Client: My target is the bacterial peptidoglycan-associated lipoprotein: MKFQHKILALALTAGLALFGAACQKKGPVSSGDGVDLINVPLESIHFDFDKYNIRPDAQQKLSSHSEWLKSNPNVNIIIEGNTDEWGTEEYNLALGERRAMAAKNYLVNLGVSADRMNTISYGESRPVNPEHNQAAWAQNRRDDFKGRR

The starting design is a 67-residue minibinder: MSIYLYLFKGNKAAARKFKEIFREFREAGGDASEAEEFLKENESLLEGYDAEEILEKVEEFLEMARQ

Predicted complex (target, then binder):
């Protein structure tokens, strides 16, 4: 059994953002699984149904990710592969792994050291949108990027 | 399994059986134009479930898979 993933509402930031103030590093964000993950400014990339090729829009995002990773050499990442709810659990675990590996290989080709990047697949078990329609499925066919120190 | 469990109201045996026969249909080259006949041929499995919704989702999947 896989638990449903709820989209957490972002807390509204109260207070005045000071122009020119040094950015405060974000602290770790725990998912409740005991792994100490941090947020990184690396957007998710998305895939077409039953595919793991890197689309042109994802290529642009991964290029930006590679630049950020080179500028932040002390940050390692986990690439989390995800699928929509079609297919078997076993099939979707493999597809998610292929999606995560495709992103990793692309970043390696852009000069990010492979030993800075681990992959994991959640298959269908971590939907960002649990609805049963094409818009939700498109949102779920994705890789997410998390940091580890 | 999430969509299959959803369509079959949490009945794991029914969901697993449907997934199996639907996989066989797809491997034989079945497409969206054949989805209604496929469900009619297996209507005993669909008893007690929303056949119209099942057809809709099967057709959506088959169209999505062709692209």
């Amino acid at each position: 059994m896989k638990f449903q993933h709820k989209i957490l509402a972002l807390a509204l930031t109260a207070g005045l953002a000071l122009f020119g103030a040094a950015c405060q590093k974000k602290g770790p964000v725990s998912s409740g699984d005991g792994v100490d993950l941090i947020n990184v400014p690396l957007e998710s990339i998305h895939f077409d149904f039953d595919k793991y090729n890197i689309r042109p829009d994802a290529q642009q995002k991964l290029s930006s990710h590679s630049e950020w990773l080179k500028s932040n050499p002390n940050v390692n990442i986990i690439i989390e592969g995800n699928t929509d709810e079609w297919g078997t659990e076993e099939y979707n675990l493999a597809l998610g792994e292929r999606r995560a590996m495709a992103a990793k290989n692309y970043l390696v080709n852009l000069g990010v050291s492979a030993d800075r990047m681990n992959t994991i697949s959640y298959g269908e078990s971590r939907p960002v949108n649990p609805e049963h329609n094409q818009a939700a499925w498109a949102q779920n066919r994705r890789d997410d990027f998390k940091g580890r120190r | 399994m999430s969509i299959y469990l959803y369509l079959f109201k949490g009945n794991k045996a029914a969901a697993r059986k449907f997934k199996e026969i639907f996989r066989e249909f797809r491997e034989a080259g079945g497409d969206a134009s054949e989805a209604e006949e496929f469900l009619k041929e297996n209507e005993s499995l669909l008893e007690g479930y929303d056949a119209e919704e099942i057809l809709e989702k099967v057709e959506e999947f088959l169209e999505m898979a062709r692209q």

How does it sit?

Consultant: The structures and outcomes here are all model predictions, so experiments could show different effects on binding. The binder covers a site made mostly of loops. Its Met1 and first helix lie along the target's Glu85, Trp86, Glu89, Glu124 and His132. Phe22, in its second helix, also reaches Trp86, while its fourth helix meets the target's Phe49, Trp86, His132 and Trp137. Each round is compared with the parent, the best design so far.

Client: Take p.Ile3Lys. The binder's Ile3 rests against the target's Glu85, Trp86 and His132, with a backbone hydrogen bond to Glu85. Is the variant worth synthesizing for tighter binding?

Consultant: No, it is predicted to bind far worse, with no reliable pose. Lysine might seem to suit a nearby glutamate, but this spot probably needs a nonpolar side chain against the two rings.

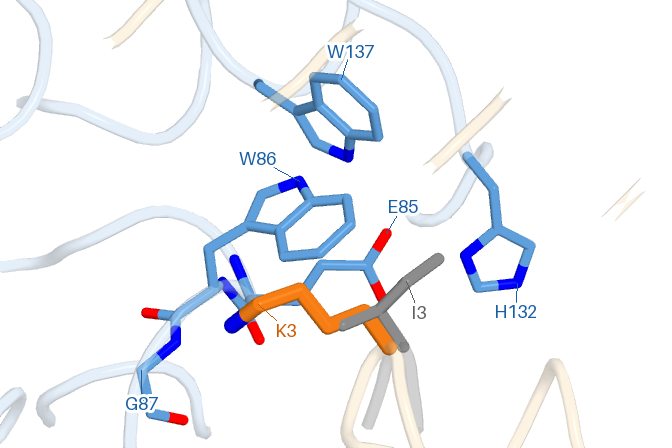
Here p.Ile3Lys is overlaid on the parent's pose by the target's Glu85, Trp86 and His132, with the old side chain gray, the new one orange and target residues blue. In every panel, a dashed line is a polar contact in that particular model; the discussion ignores those that don't recur across predictions.

Client: Is p.Phe22Asn an improvement? Phe22 leans on the target's Trp86.

Consultant: No, it is a predicted step backward, and the binder's placement becomes uncertain. A small polar amide may be a poor replacement for hydrophobic bulk, either at the interface or between the binder's helices.

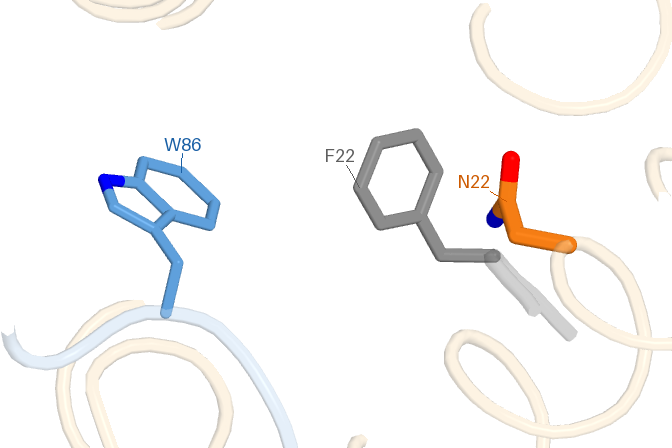
The p.Phe22Asn variant is overlaid on the parent's pose beside the target's Trp86.

Client: Characterise p.Lys57Glu. Lys57, in helix four, lies against the target's Trp86 and hydrogen-bonds to the backbone of its His132.

Consultant: Unfavourable: modelled binding suffers, and no dependable pose emerges. Glutamate is shorter and cannot donate a hydrogen bond as lysine does, which may explain the loss.

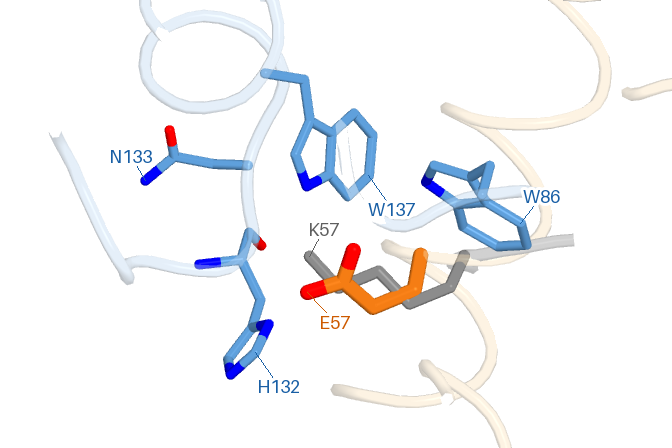
Substitution p.Lys57Glu is shown with the target's Trp86, His132 and Trp137.

Client: Do p.Phe22Leu, p.Leu45Ile and p.Glu60Gln together do anything to binding? Phe22 touches the target's Trp86, Glu60 touches its Trp137, and Leu45, in helix three, has no lasting contact.

Consultant: Yes, they greatly strengthen predicted binding, and this becomes the parent. The pose shifts: Gln60 meets the target's Gln134 as well as Trp137, and the binder's Arg26 gains a salt bridge to the target's Asp50. Leu22 only grazes Trp86, and Ile45 stays off the interface. A neutral amide may suit position 60 better than an acid, but no single substitution can be credited.

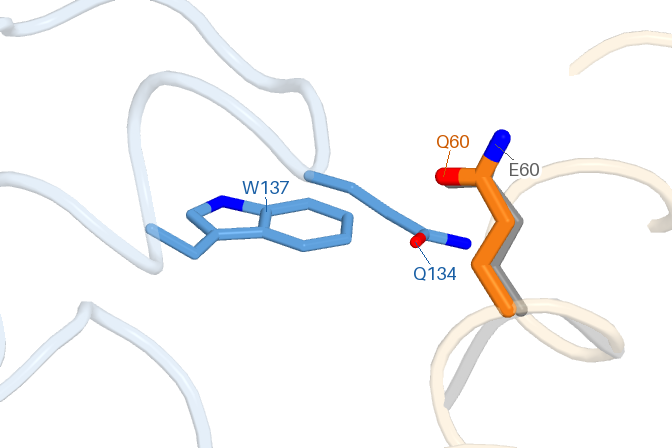
Substitution p.Glu60Gln is shown with the target's Gln134 and Trp137.

Client: Ser44, in the binder's third helix, has no regular contact with the target. Is p.Ser44Glu worth making?

Consultant: Likely yes: it is predicted to bind better and becomes the parent. Glu44 makes no lasting contact either, but the pose moves, and the binder's Met1 gains backbone hydrogen bonds to the target's Glu85, Gly87 and Glu124. The effect seems indirect, and the contacts don't reveal how it arises.

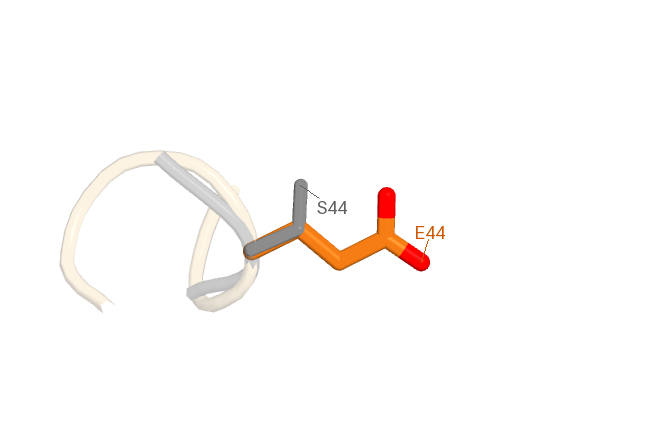
Substitution p.Ser44Glu is shown with no target residue close enough to draw.

Client: Does p.Lys19Met improve on that parent? Lys19, in helix two, sits against the target's Thr88.

Consultant: Yes, it is a large predicted improvement and is carried forward. Met19 still rests on Thr88. Elsewhere, the binder's Met1 gains contact with the target's Glu89, Ala65 meets its Phe49, and Ser2 trades simple packing for a hydrogen bond to its Glu85. Methionine probably covers the threonine's methyl group without the cost of partly burying a charge.

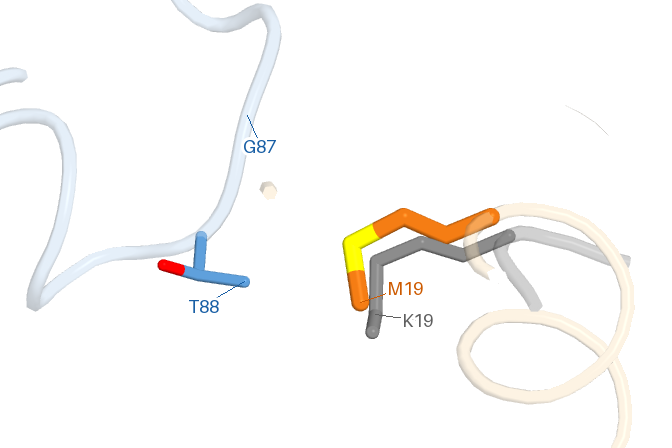
Substitution p.Lys19Met is shown with the target's Gly87 and Thr88.

Client: How would you characterise p.Ser2Leu? Ser2 now hydrogen-bonds to the target's Glu85 and Glu124, and its backbone also bonds to Glu124.

Consultant: Strongly unfavourable for predicted binding, with no trustworthy pose. Leucine removes the hydroxyl and probably pushes a larger, greasy group between two carboxylates that need polar partners.

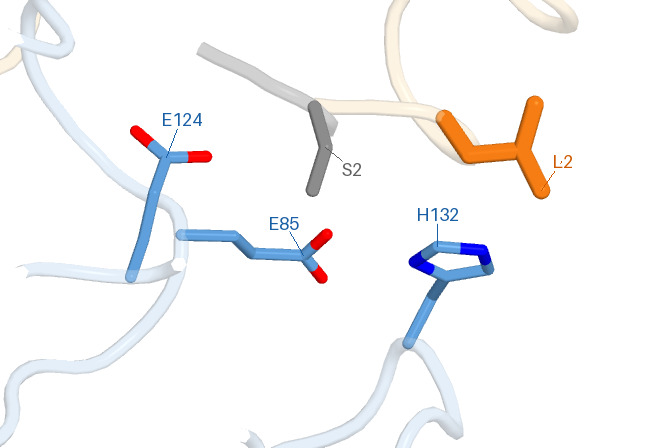
The p.Ser2Leu variant is overlaid on the parent's pose near the target's Glu85, Glu124 and His132.

Client: Ala65, near the end of helix four, touches the target's Phe49. Does p.Ala65Leu affect binding at all?

Consultant: Yes, it sharply weakens computed binding, and the binder finds no convincing position. Leucine ordinarily suits an aromatic neighbour, so the likely trouble is that it reaches too far for the space.

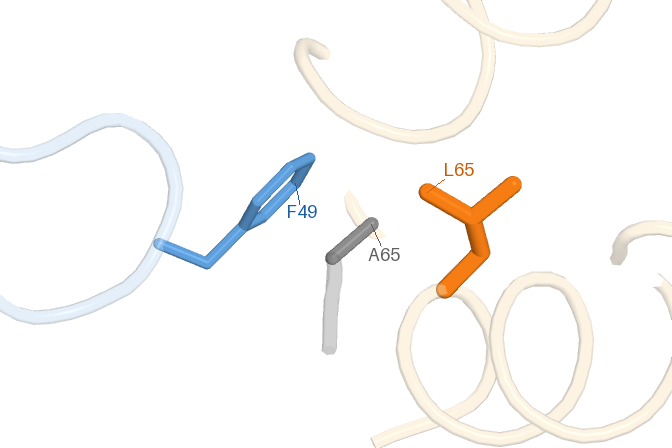
The p.Ala65Leu variant is overlaid on the parent's pose beside the target's Phe49.

Client: Would you synthesize p.Ile3Lys with p.Lys57Glu and p.Phe61Glu? All three original residues touch the target's Trp86. Ile3 also meets its Glu85 and His132, Lys57 its His132 and Trp137, and Phe61 its Phe49.

Consultant: No, binding is expected to be far worse, and no clear pose remains. Two of these already fare badly alone in the starting design, so the share of Glu61 is unknown. Together they probably put too much charge around the target's aromatic rings.

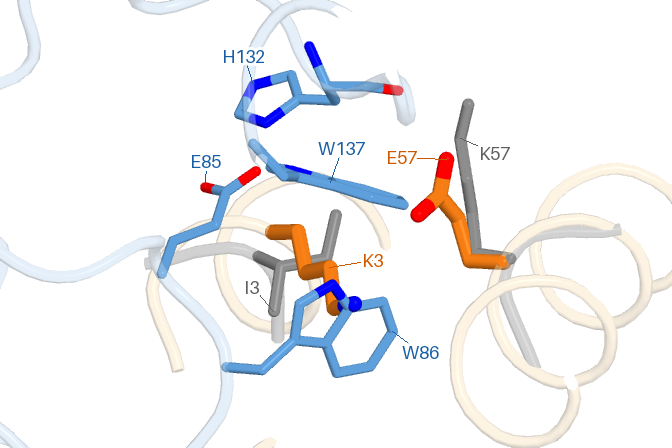
Substitutions p.Ile3Lys and p.Lys57Glu are overlaid on the parent's pose by the target's Glu85, Trp86, His132 and Trp137.

Client: Back at Ala65, which contacts the target's Phe49, is p.Ala65Val an improvement?

Consultant: No, it is predicted to be on par, so alanine stays. Val65 keeps the Phe49 contact. Being shorter than leucine, it apparently fits, though its extra carbons bring no evident benefit.

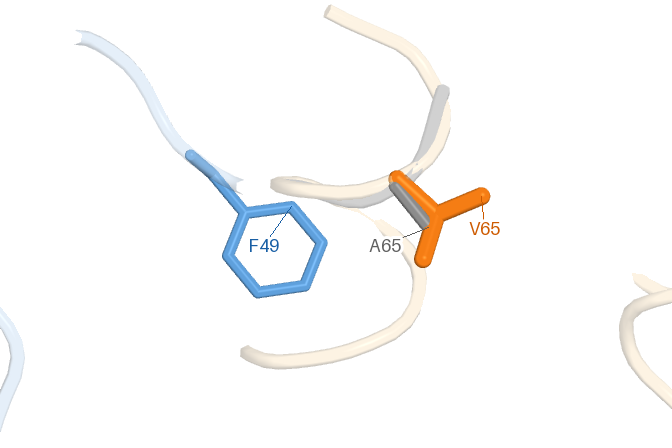
Substitution p.Ala65Val is shown by the target's Phe49, with the parent overlaid on the variant's pose.

Client: Characterise p.Arg26His, at the helix-two residue that forms a salt bridge with the target's Asp50.

Consultant: Neutral: predicted binding is essentially unaltered, and the parent is kept. His26 has no persistent target contact, and the binder's Ala65 loses touch with the target's Phe49. The salt bridge seems to contribute little, perhaps because water competes for both charges.

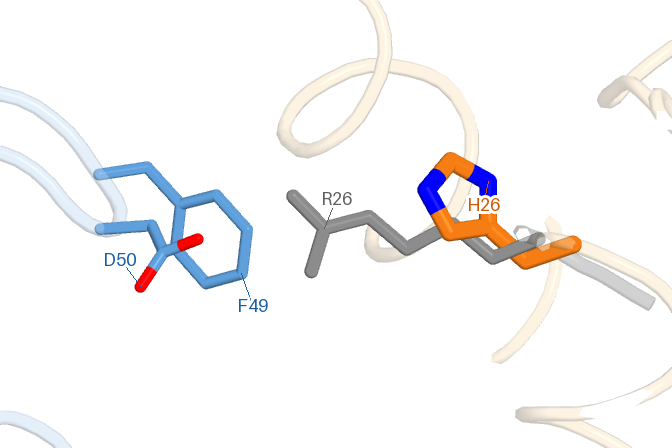
Substitution p.Arg26His is shown with the target's Phe49 and Asp50.

Client: Does p.Phe61Ala do anything? Phe61, in helix four, spans the target's Phe49 and Trp86.

Consultant: Yes, it weakens modelled binding. Ala61 still touches Trp86 but no longer Phe49. The pose shifts, the binder's Arg26 loses its salt bridge, and its Met64 parts from Trp86. The large ring probably fills the gap between the two aromatics and steadies the helix there.

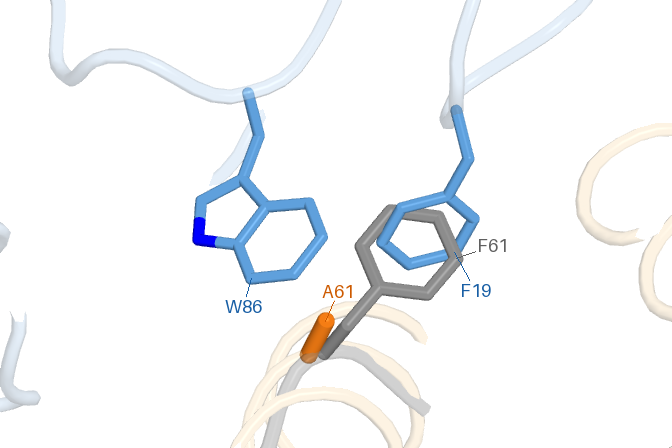
Substitution p.Phe61Ala is shown with the target's Phe19 and Trp86, the parent overlaid on the variant's pose.

Client: Is a variant with p.Ile3Leu, p.Tyr4Trp and p.Met64Phe worth synthesizing? Ile3 meets the target's Glu85, Trp86 and His132, Tyr4 its Trp86, and Met64 its Phe49, Trp86 and Trp137.

Consultant: No, it is predicted to bind much worse and lacks a credible pose. All three replacements are hydrophobic, so altered shape and added bulk around Trp86 are plausible causes. Which substitution matters most is unresolved.

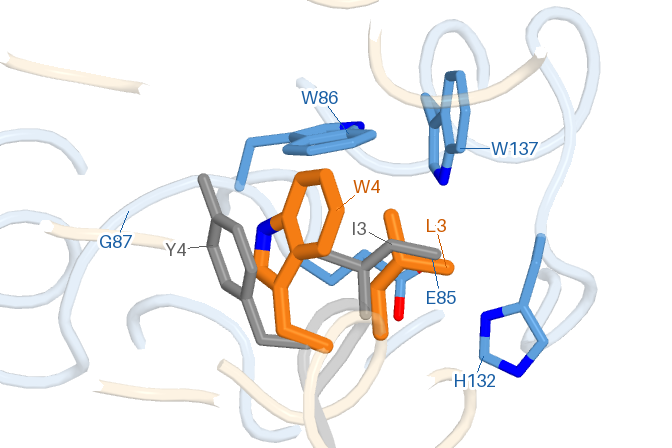
Substitutions p.Ile3Leu and p.Tyr4Trp are overlaid on the parent's pose by the target's Glu85, Trp86 and His132.

Client: Do p.Met1Phe, p.Ser2Tyr and p.Tyr6Leu improve on the parent? Met1 touches the target's Thr88 and Glu89, and its backbone bonds to Glu85, Gly87 and Glu124. Ser2 bonds to the same Glu85 and Glu124, and Tyr6 lies against the target's His132.

Consultant: No, they are a large predicted step backward, leaving the pose in doubt. Two rings at the binder's tip may crowd its hydrogen bonds. That fits the result for leucine at position 2, although this round isolates none of the three.

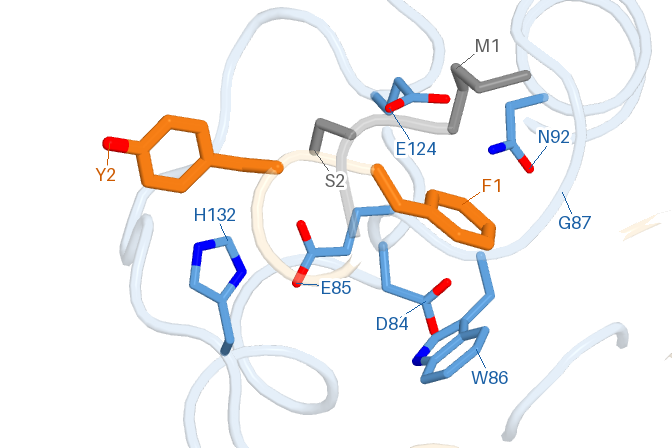
Substitutions p.Met1Phe and p.Ser2Tyr are overlaid on the parent's pose by the target's Glu85, Gly87 and Glu124.

Client: What is the effect of p.Met64Glu? Met64, in helix four, nestles among the target's Phe49, Trp86 and Trp137.

Consultant: Very unfavourable: predicted binding suffers badly. Glu64 touches the target's Phe49 and Gln134 and forms a salt bridge with its Arg141, but loses both tryptophans and sits close to its negative Asp84. The binder's Gln60 gains a hydrogen bond to the Gln134 backbone, while Met1 loses its bonds to the target's Glu85 and Gly87 and its contact with Glu89. The new polar contacts apparently cannot repay the lost packing and the charge repulsion.

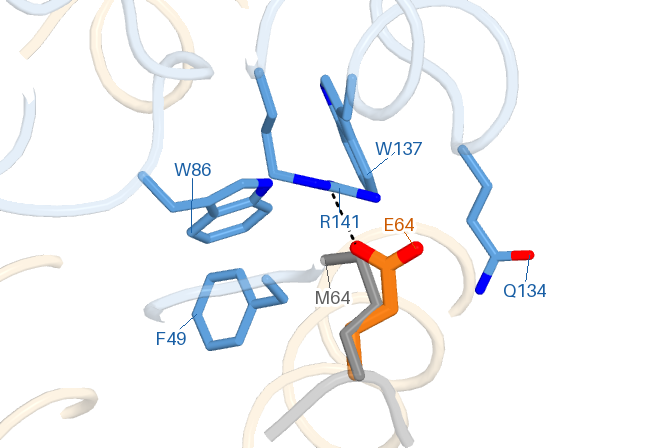
Substitution p.Met64Glu is shown with the target's Phe49, Trp86, Gln134, Trp137 and Arg141.

Client: Do p.Lys57Val, p.Phe61Trp and p.Ala65Pro together change binding? Lys57 contacts the target's Trp86, His132 and Trp137, Phe61 its Phe49 and Trp86, and Ala65 its Phe49.

Consultant: Yes, computed binding is far weaker, with no settled pose. Valine cannot make lysine's hydrogen bond, tryptophan may be too large, and proline tends to disrupt helices. Any of these could contribute.

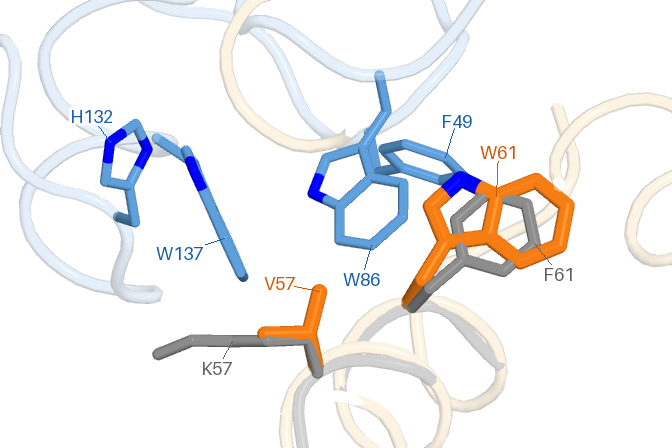
Substitutions p.Lys57Val and p.Phe61Trp are overlaid on the parent's pose by the target's Phe49, Trp86, His132 and Trp137.

Client: Tyr4, in helix one, rests on the target's Trp86. Is p.Tyr4Leu worth making?

Consultant: No, it is predicted to bind worse. Leu4 only brushes Trp86. The binder's Met64 also loses Trp86, Met1 loses the target's Glu89, and Ser2 touches its Glu85 without the hydrogen bond. Tyrosine's broad ring probably helps seat this end of the binder.

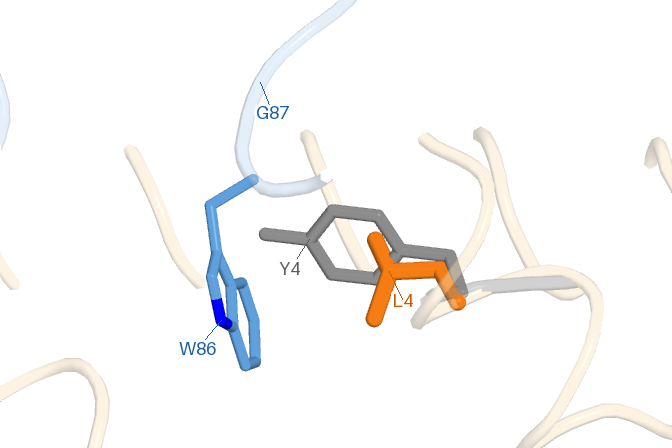
Substitution p.Tyr4Leu is shown with the target's Trp86 and Gly87.

Client: Is p.Lys57Glu an improvement in the present parent? Here Lys57 lies against the target's Trp86, His132 and Trp137, and bonds to the His132 backbone.

Consultant: No, it is a large predicted setback, again without a reliable pose. As before, the lost hydrogen-bond donor is a likely cause, and a negative charge probably suits the tryptophan faces less than a positive one.

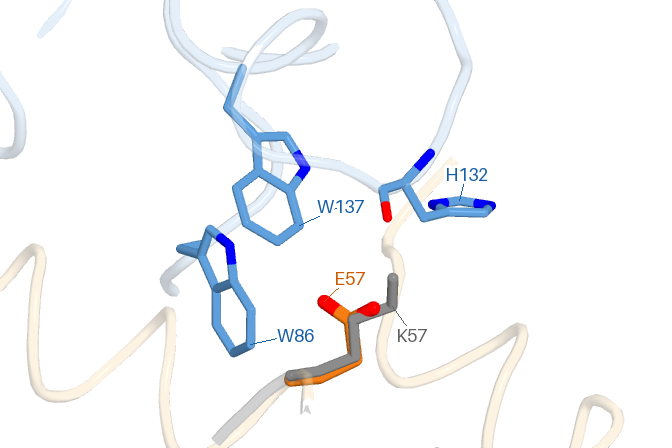
The p.Lys57Glu variant is overlaid on the parent's pose by the target's Trp86, His132 and Trp137.

Client: Which design is best overall?

Consultant: The one carrying p.Lys19Met, p.Phe22Leu, p.Ser44Glu, p.Leu45Ile and p.Glu60Gln. It has a confidently modelled interface and is predicted to bind far better than the start. Its sequence is: MSIYLYLFKGNKAAARKFMEILREFREAGGDASEAEEFLKENEEILEGYDAEEILEKVEQFLEMARQ

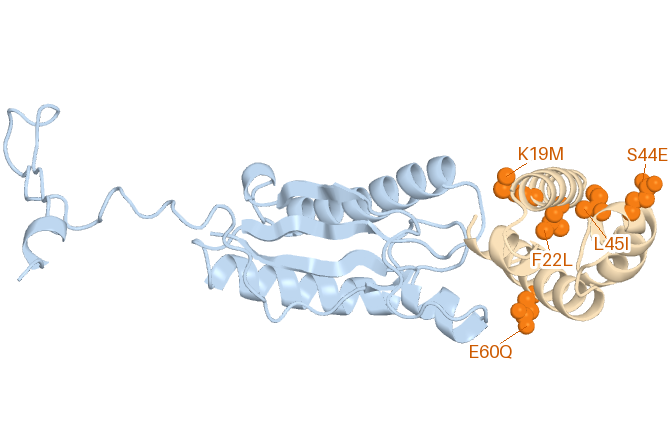
The whole final complex is shown with the target pale blue, the binder pale orange and side chains that differ from the start as orange spheres.

Client: So what does this target want from a binder?

Consultant: The predictions favor well-fitted nonpolar packing around the target's Phe49, Trp86 and Trp137, supplied by the binder's Ile3, aromatic Tyr4 and Phe61, and flexible Met64. They also favor a long, positive hydrogen-bond donor at 57 to reach the target's His132 backbone, and a small polar residue at 2 for its Glu85 and Glu124, beside the backbone bonds of the binder's Met1.

Methionine is preferred to lysine at 19, against the target's Thr88, and glutamate at 44 seems to help indirectly. Leu22, Ile45 and Gln60 are supported only as a set, while the Arg26 salt bridge looks dispensable.

The predictions argue against lysine at 3, glutamate at 57 or 64, asparagine at 22, smaller side chains at 4 or 61, bulk at 2, and going beyond valine's size at 65.